Mutating a minibinder against a histidine-containing phosphotransfer protein

The target is the histidine-containing phosphotransfer protein of Hevea brasiliensis.

Target sequence: MENDPLRQQIATVKQSLLDEGTVEPHFFHLEQLQSPEDPNFLERAIGLLYTDSMKVTNDMERLLENQPVDFAAIIRLVQQLRGMSASLGAQKVKERVLALLGNCEQGHVERSKASLQVLKLELGTLKARLDPYFQLVRQARPANGAGGGPP

Starting binder sequence: SSDIIELANGFRTFLLNLLPSFKHKSKKKDEVLVPVFKVLLEEFPPEEREKFFKAVMEILMEIMKEYGGEYPGVVEVFKEVMEELRKYMKEEE

Folding the sequences together gives this model.
């Protein structure tokens, strides 16, 4: 079958993403939610995480520059990001969100700014690690648009 | 409690992004969604888990009410998810 080497490559990349802790196992289970009406659900959902987190982290940056800092407003945004990243199984992003949450809860302005920048870098790393995976998945997709999860 | 509502809003966003997949019922979707709930529940100490569960149940009900006409699969799948979540929470008591 033409997809056998490609499917093996997908499985190898998938295993390295799990071994690195980039994503939790349930991230890949979410591919089972894909359907003919939404054949790229997981790629689309993670893309929305990138977009939403960029907006949310930009808002946090502005709030951290206020005097005084409204940490309650920032914590509400951090908790929304926590829910989104945990739902998708973005393990390293969630860990950075939790570190930011801890600094905000203690009212540490400079530590909160620093952990926010680490979170932004982690989101970029997640994208850089997942984009090659989804490129392989798109190459393996059957012509009729069936869910293209690896074996 | 504001932590519970805001984290639940993140899960709500995840569910709303899933809506196109519910044009038709799929029995396997409850088998995927229940584990997501279990992962989120672990974000809370045991004393807060019942409150989070109630927030999730309200979210599921609201989505079925607002979108169940356009996405009929939502009603069938979310009812199954709600039943499985009730069983799970009863076992954890």

All structures and binding outcomes here are predicted by computation; none is measured.

What happens when the starting binder, the initial reference, takes F14K and K23D?

Result: Predicted affinity decreases sharply. Phe14, on binder helix 1, lies against the target's Leu30, Phe41, Ser87 and Leu88, and binder Lys23, in a loop, meets target Glu37. Neither replacement keeps a steady contact, and the binder docks differently. A charged lysine probably suits that largely nonpolar patch poorly, though K23D may share the blame.

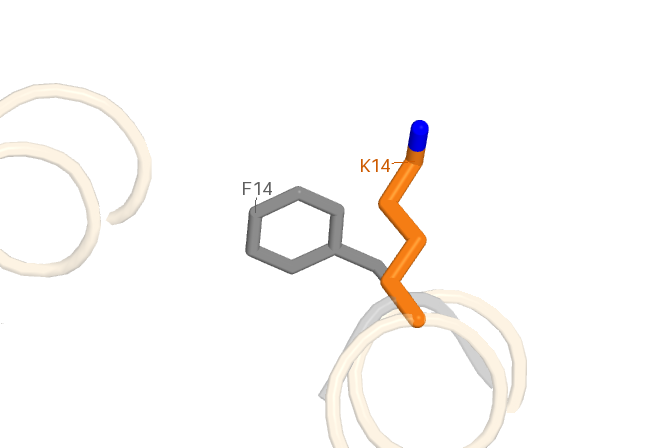
F14K with the old binder laid onto the new pose, the old side chain gray and the new orange; target residues, otherwise blue, are too distant to be drawn. The close-ups each come from a single predicted structure, whose polar contacts are dashed; the text goes by what most predictions agree on, which may be fewer bonds.

What does F14L do alone?

Result: This mutant is predicted to bind much more weakly than the reference. Leucine is still hydrophobic, but it loses target Leu30 and Phe41 and only grazes Ala45, Ser87 and Leu88. The patch seems to need the reach and broad face of the phenylalanine ring.

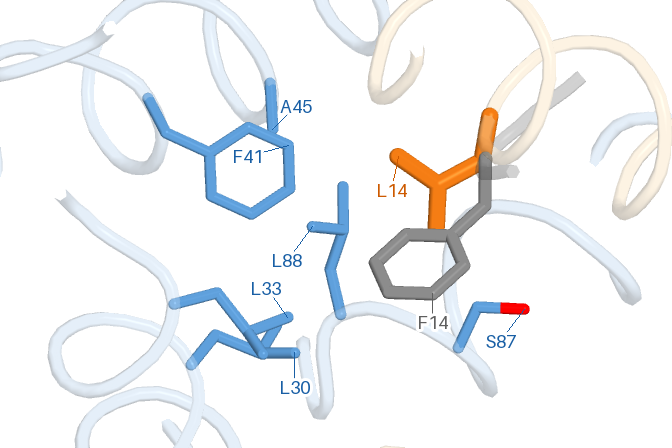
F14L among target Leu30, Phe41, Ala45, Ser87 and Leu88.

How do F14V and P20W fare together?

Result: The pair is computed to be highly unfavorable. Binder Val14 reaches target Ser87 and Leu88 but falls short of Leu30 and Phe41. Binder Trp20 adds a hydrogen bond to target Asp38, which proline already touched, while binder Asn17 and Ser21 lose hydrogen bonds to the target backbone. The missing phenyl ring is a likely cause, although neither mutation is tested alone.

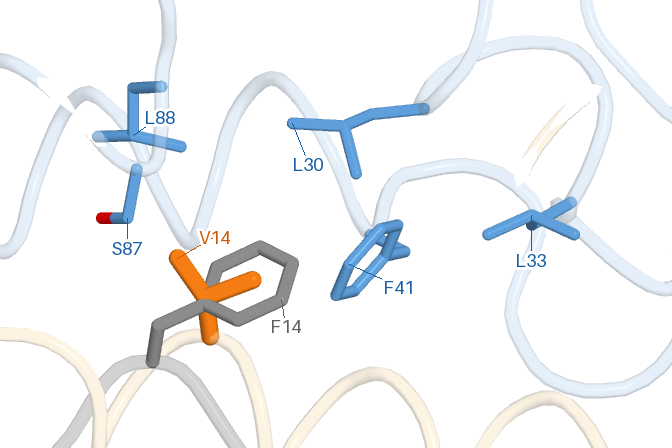
F14V with target Leu30, Phe41, Ser87 and Leu88.

What comes of L7M with E58K?

Result: Predicted affinity increases, and this mutant becomes the reference. Binder Leu7 rests on target Arg82 and Gly83, whereas Met7 here touches only Arg82. Position 58, on binder helix 3, has no steady target contact before or after. Binder Lys29 gains a hydrogen bond to the backbone of target Leu33, but the contacts do not clearly explain the gain.

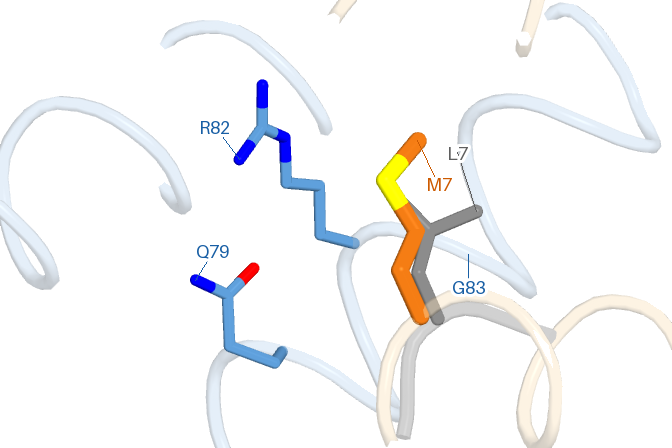
L7M beside target Gln79, Arg82 and Gly83.

What is the effect of K29N and V32E, on binder helix 2?

Result: They are predicted to impair binding severely. Binder Asn29 still touches target Leu33 but lacks the lysine's hydrogen bond to its backbone. Binder Glu32 hydrogen-bonds to target His29 while giving up the valine's packing against target Leu30. A new polar bond may be poor compensation for that nonpolar fit, though either mutation could be responsible.

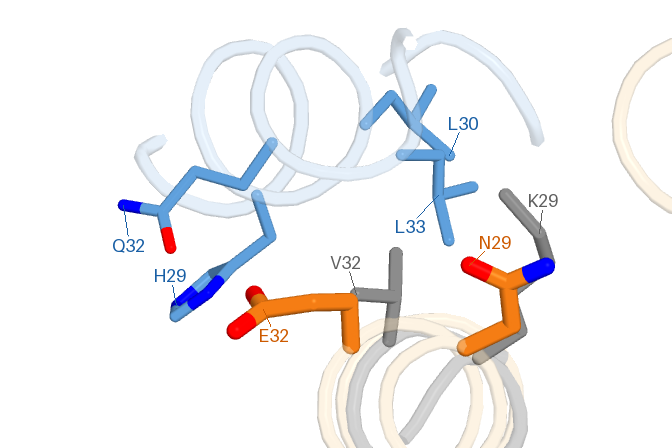
V32E and K29N with target His29, Leu30, Gln32 and Leu33.

What if G10D accompanies F14L?

Result: The mutant scores far below the reference in predicted binding, and it cannot be placed on the target with confidence. In the reference, binder Gly10 skims target Gln80, Gly83 and Met84, where an aspartate may lack room. F14L is already unfavorable alone, so the share due to G10D is uncertain.

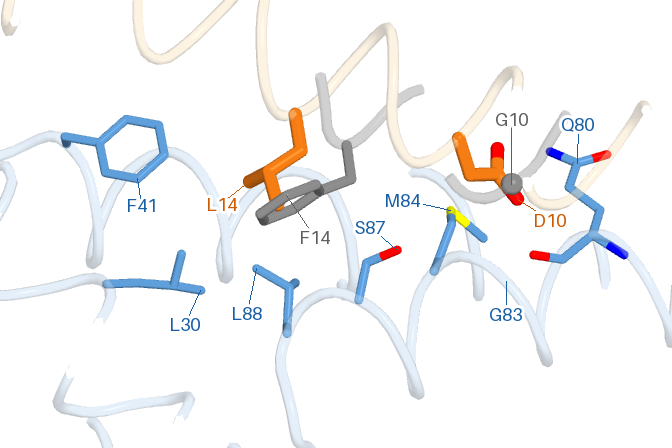
F14L and G10D with target Leu30, Phe41, Gln80, Gly83, Met84, Ser87 and Leu88.

How does the reference respond to T13F and E43I?

Result: Predicted affinity decreases greatly. Binder Phe13 keeps the threonine's contact with target Met84 and adds Leu48 and Asp52. However, binder Glu43 forms salt bridges with target Arg82 and Lys94, and Ile43 merely brushes Arg82 and Ala86. Losing the charge pairing plausibly outweighs any added packing, but the two effects are not separated.

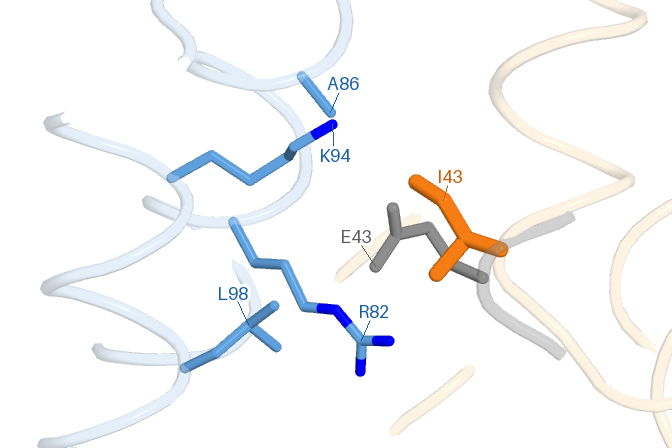
E43I near target Arg82, Ala86 and Lys94.

What about I5E and P35E?

Result: This mutant is predicted to bind more tightly, and both mutations are carried forward. Binder Pro35 has no steady target contact, while Glu35 lies against target His26 and His29 and hydrogen-bonds to the latter, a natural pairing for a carboxylate. Binder Asp3 also gains a hydrogen bond to target Gln79. Binder position 5 has no steady partner either way, making P35E the likelier, though unproven, contributor.

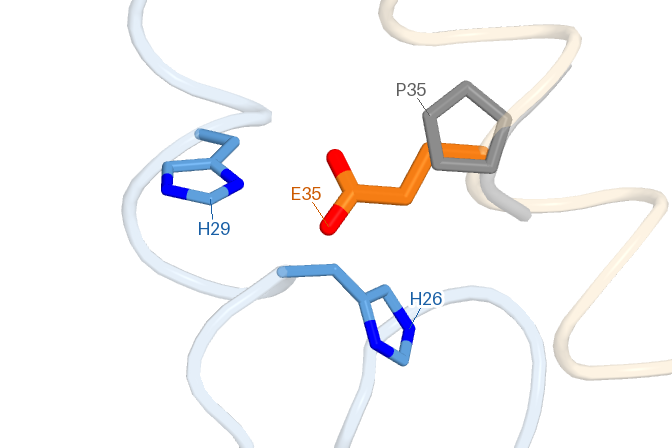
P35E beside target His26 and His29.

What do L18Y and L40I bring?

Result: The combination is computed to be strongly unfavorable. Binder Tyr18 retains target Leu33 and Phe41 and adds a hydrogen bond to the Leu33 backbone, while binder Ile40 touches target Ser87 as well as Ala86. Elsewhere, binder Asp3 loses its hydrogen bond to target Gln79, and binder Pro20 and Glu43 lose some packing. The new shapes may disturb how the helices sit.

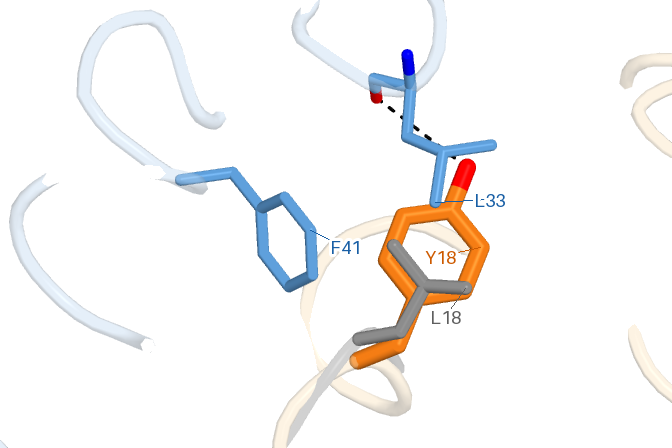
L18Y with target Leu33 and Phe41.

How do F11Y and V32F compare with the reference?

Result: They score far below it in predicted binding. Binder position 11 has only glancing contact with either ring. Binder Val32 nestles among target His29, Leu30, Gln32 and Leu33, but Phe32 keeps only His29 and Leu33, and binder Ser21 loses its bond to the target backbone. The ring at position 32 may be too bulky, although F11Y could also matter.

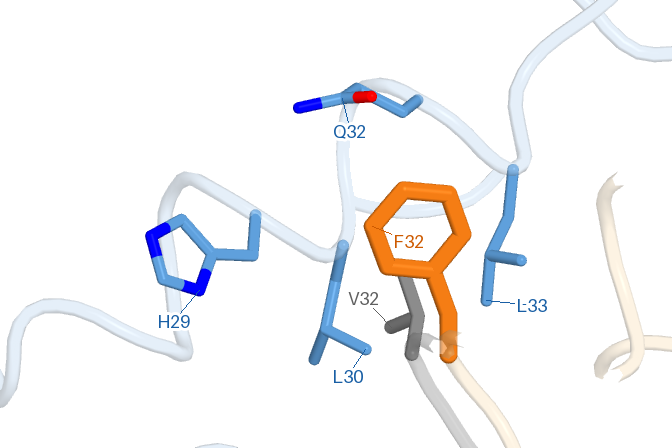
V32F among target His29, Leu30, Gln32 and Leu33.

What follows from V32I with E35Y?

Result: The mutant is predicted to bind more weakly. Although just one carbon larger than valine, binder Ile32 loses target His29 and Leu30. Binder Tyr35 stays against target His26 and His29 but lacks the glutamate's hydrogen bond. Either loss could account for the decline.

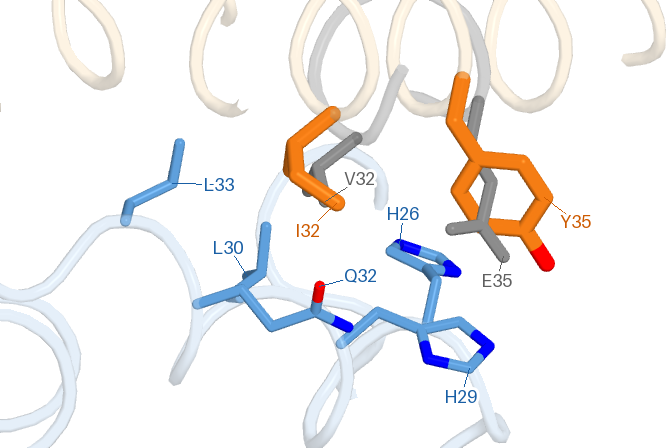
V32I and E35Y with target His26, His29, Leu30, Gln32 and Leu33.

What does S21A do?

Result: It is predicted to improve binding, and the mutant becomes the reference. Binder Ser21 hydrogen-bonds to target Asp38 and the backbone of target Leu33; Ala21 gives up both bonds and packs against target Leu33 and Phe41. Binder Asn17 meanwhile trades a backbone hydrogen bond with target Arg44 for a bond to target Asp52. A methyl group seems to suit these nonpolar neighbors better than a hydroxyl, which must shed water to form its bonds.

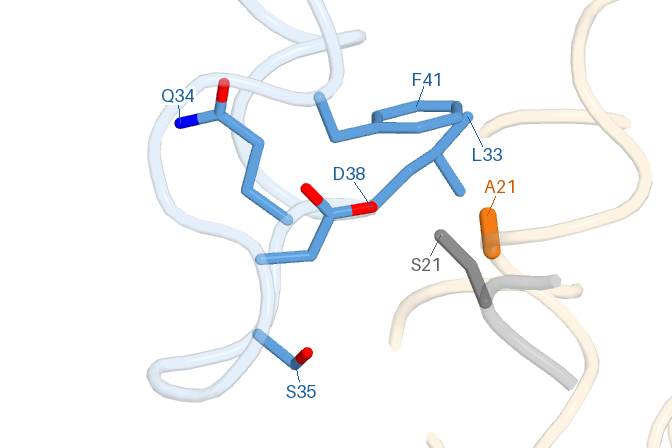
S21A near target Leu33, Asp38 and Phe41.

How does F14N fare?

Result: Predicted affinity decreases steeply. Binder Asn14 hydrogen-bonds to target Ser87 and the backbone of Met84 and still touches Leu88, but it loses Leu30. Binder Leu18 also comes away from target Leu33. Polar bonds apparently cannot replace a large nonpolar ring here, in keeping with the other substitutions of Phe14.

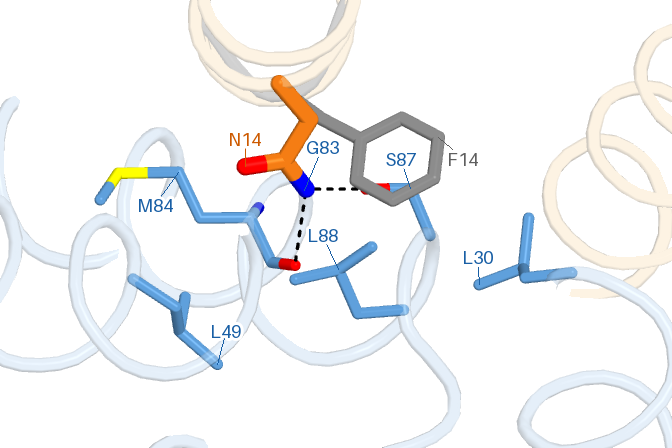
F14N with target Leu30, Met84, Ser87 and Leu88.

What if F14L is paired with L40Y?

Result: This mutant is predicted to bind far more weakly. Binder Leu14 again makes only faint contact with target Ser87 and Leu88. Binder Tyr40 exchanges the leucine's contact with target Ala86 for Gly83 and Ser87, hydrogen-bonding to the Gly83 backbone. This does not rescue F14L, and the effect of L40Y alone is unknown.

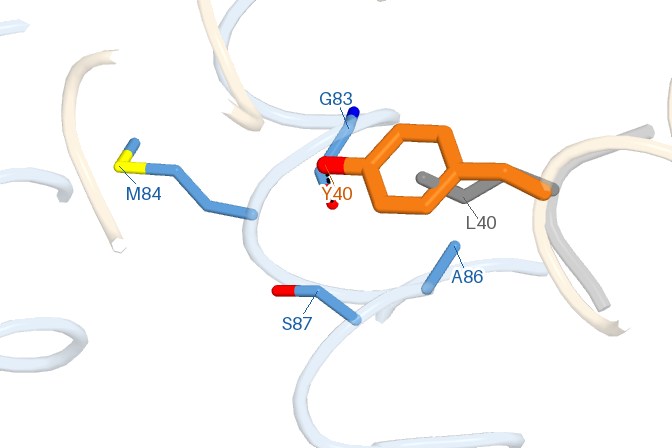
L40Y beside target Gly83, Ala86 and Ser87.

What happens with G10A and N17A?

Result: The pair is computed to be unfavorable. Binder Ala10 settles against target Gly83, which glycine only skimmed. Binder Ala17 makes a backbone hydrogen bond with target Arg44 but loses the asparagine's packing against target Leu48 and its bond to Asp52. Those losses may explain the decline, though the added methyl at position 10 could contribute.

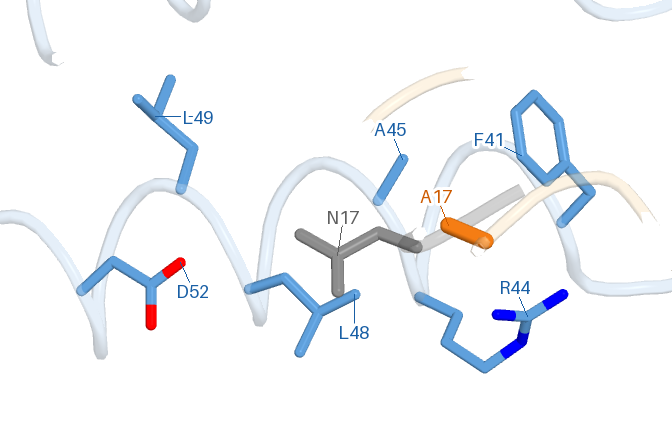
N17A with target Arg44, Leu48 and Asp52.

Which design is best overall? It is the mutant carrying I5E, L7M, S21A, P35E and E58K, which is predicted to bind far more tightly than the starting binder and has a confidently modelled interface.

Final binder sequence: SSDIEEMANGFRTFLLNLLPAFKHKSKKKDEVLVEVFKVLLEEFPPEEREKFFKAVMKILMEIMKEYGGEYPGVVEVFKEVMEELRKYMKEEE

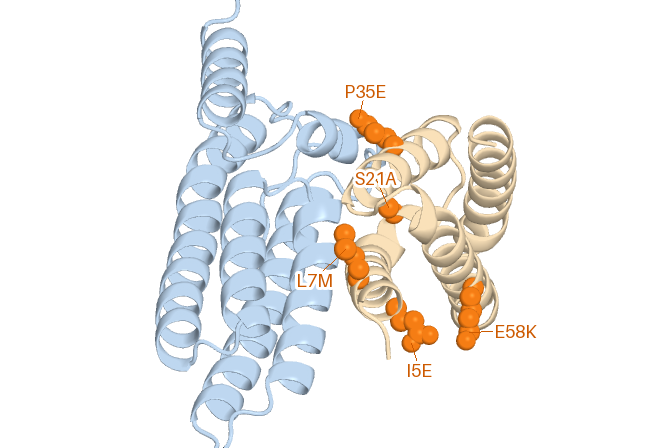
The whole final complex, with the target pale blue, the binder pale orange and the side chains that differ from the start as orange spheres.

What does this target want from a binder? On helix 1, the predictions favor a large nonpolar ring, Phe14, against target Leu30, Ser87 and Leu88, with nonpolar Leu18 and small Ala21 covering target Leu33 and Phe41. Positions 14 and 21 have the firmest evidence, because single mutations test them. On helix 2, the favored design fits compact Val32 among target His29, Leu30, Gln32 and Leu33, and rests Leu40 on target Ala86.

Around this center, the predictions favor designs with matched polar partners: binder Glu35 at target His26 and His29, binder Glu43 at target Arg82 and Lys94, and binder Asn17 at target Asp52. The best design also has binder Met7 and Gly10 near target Gly83. These preferences come from paired mutations and are less certain.

The predictions argue against a smaller or polar residue at binder position 14 and, more tentatively, against bulk or charge at positions 10 and 32 or removing the acids at 35 and 43. They also discourage adding hydrogen bonds at the expense of nonpolar packing: several mutants gain such bonds and lose predicted affinity, while S21A gives them up and gains it.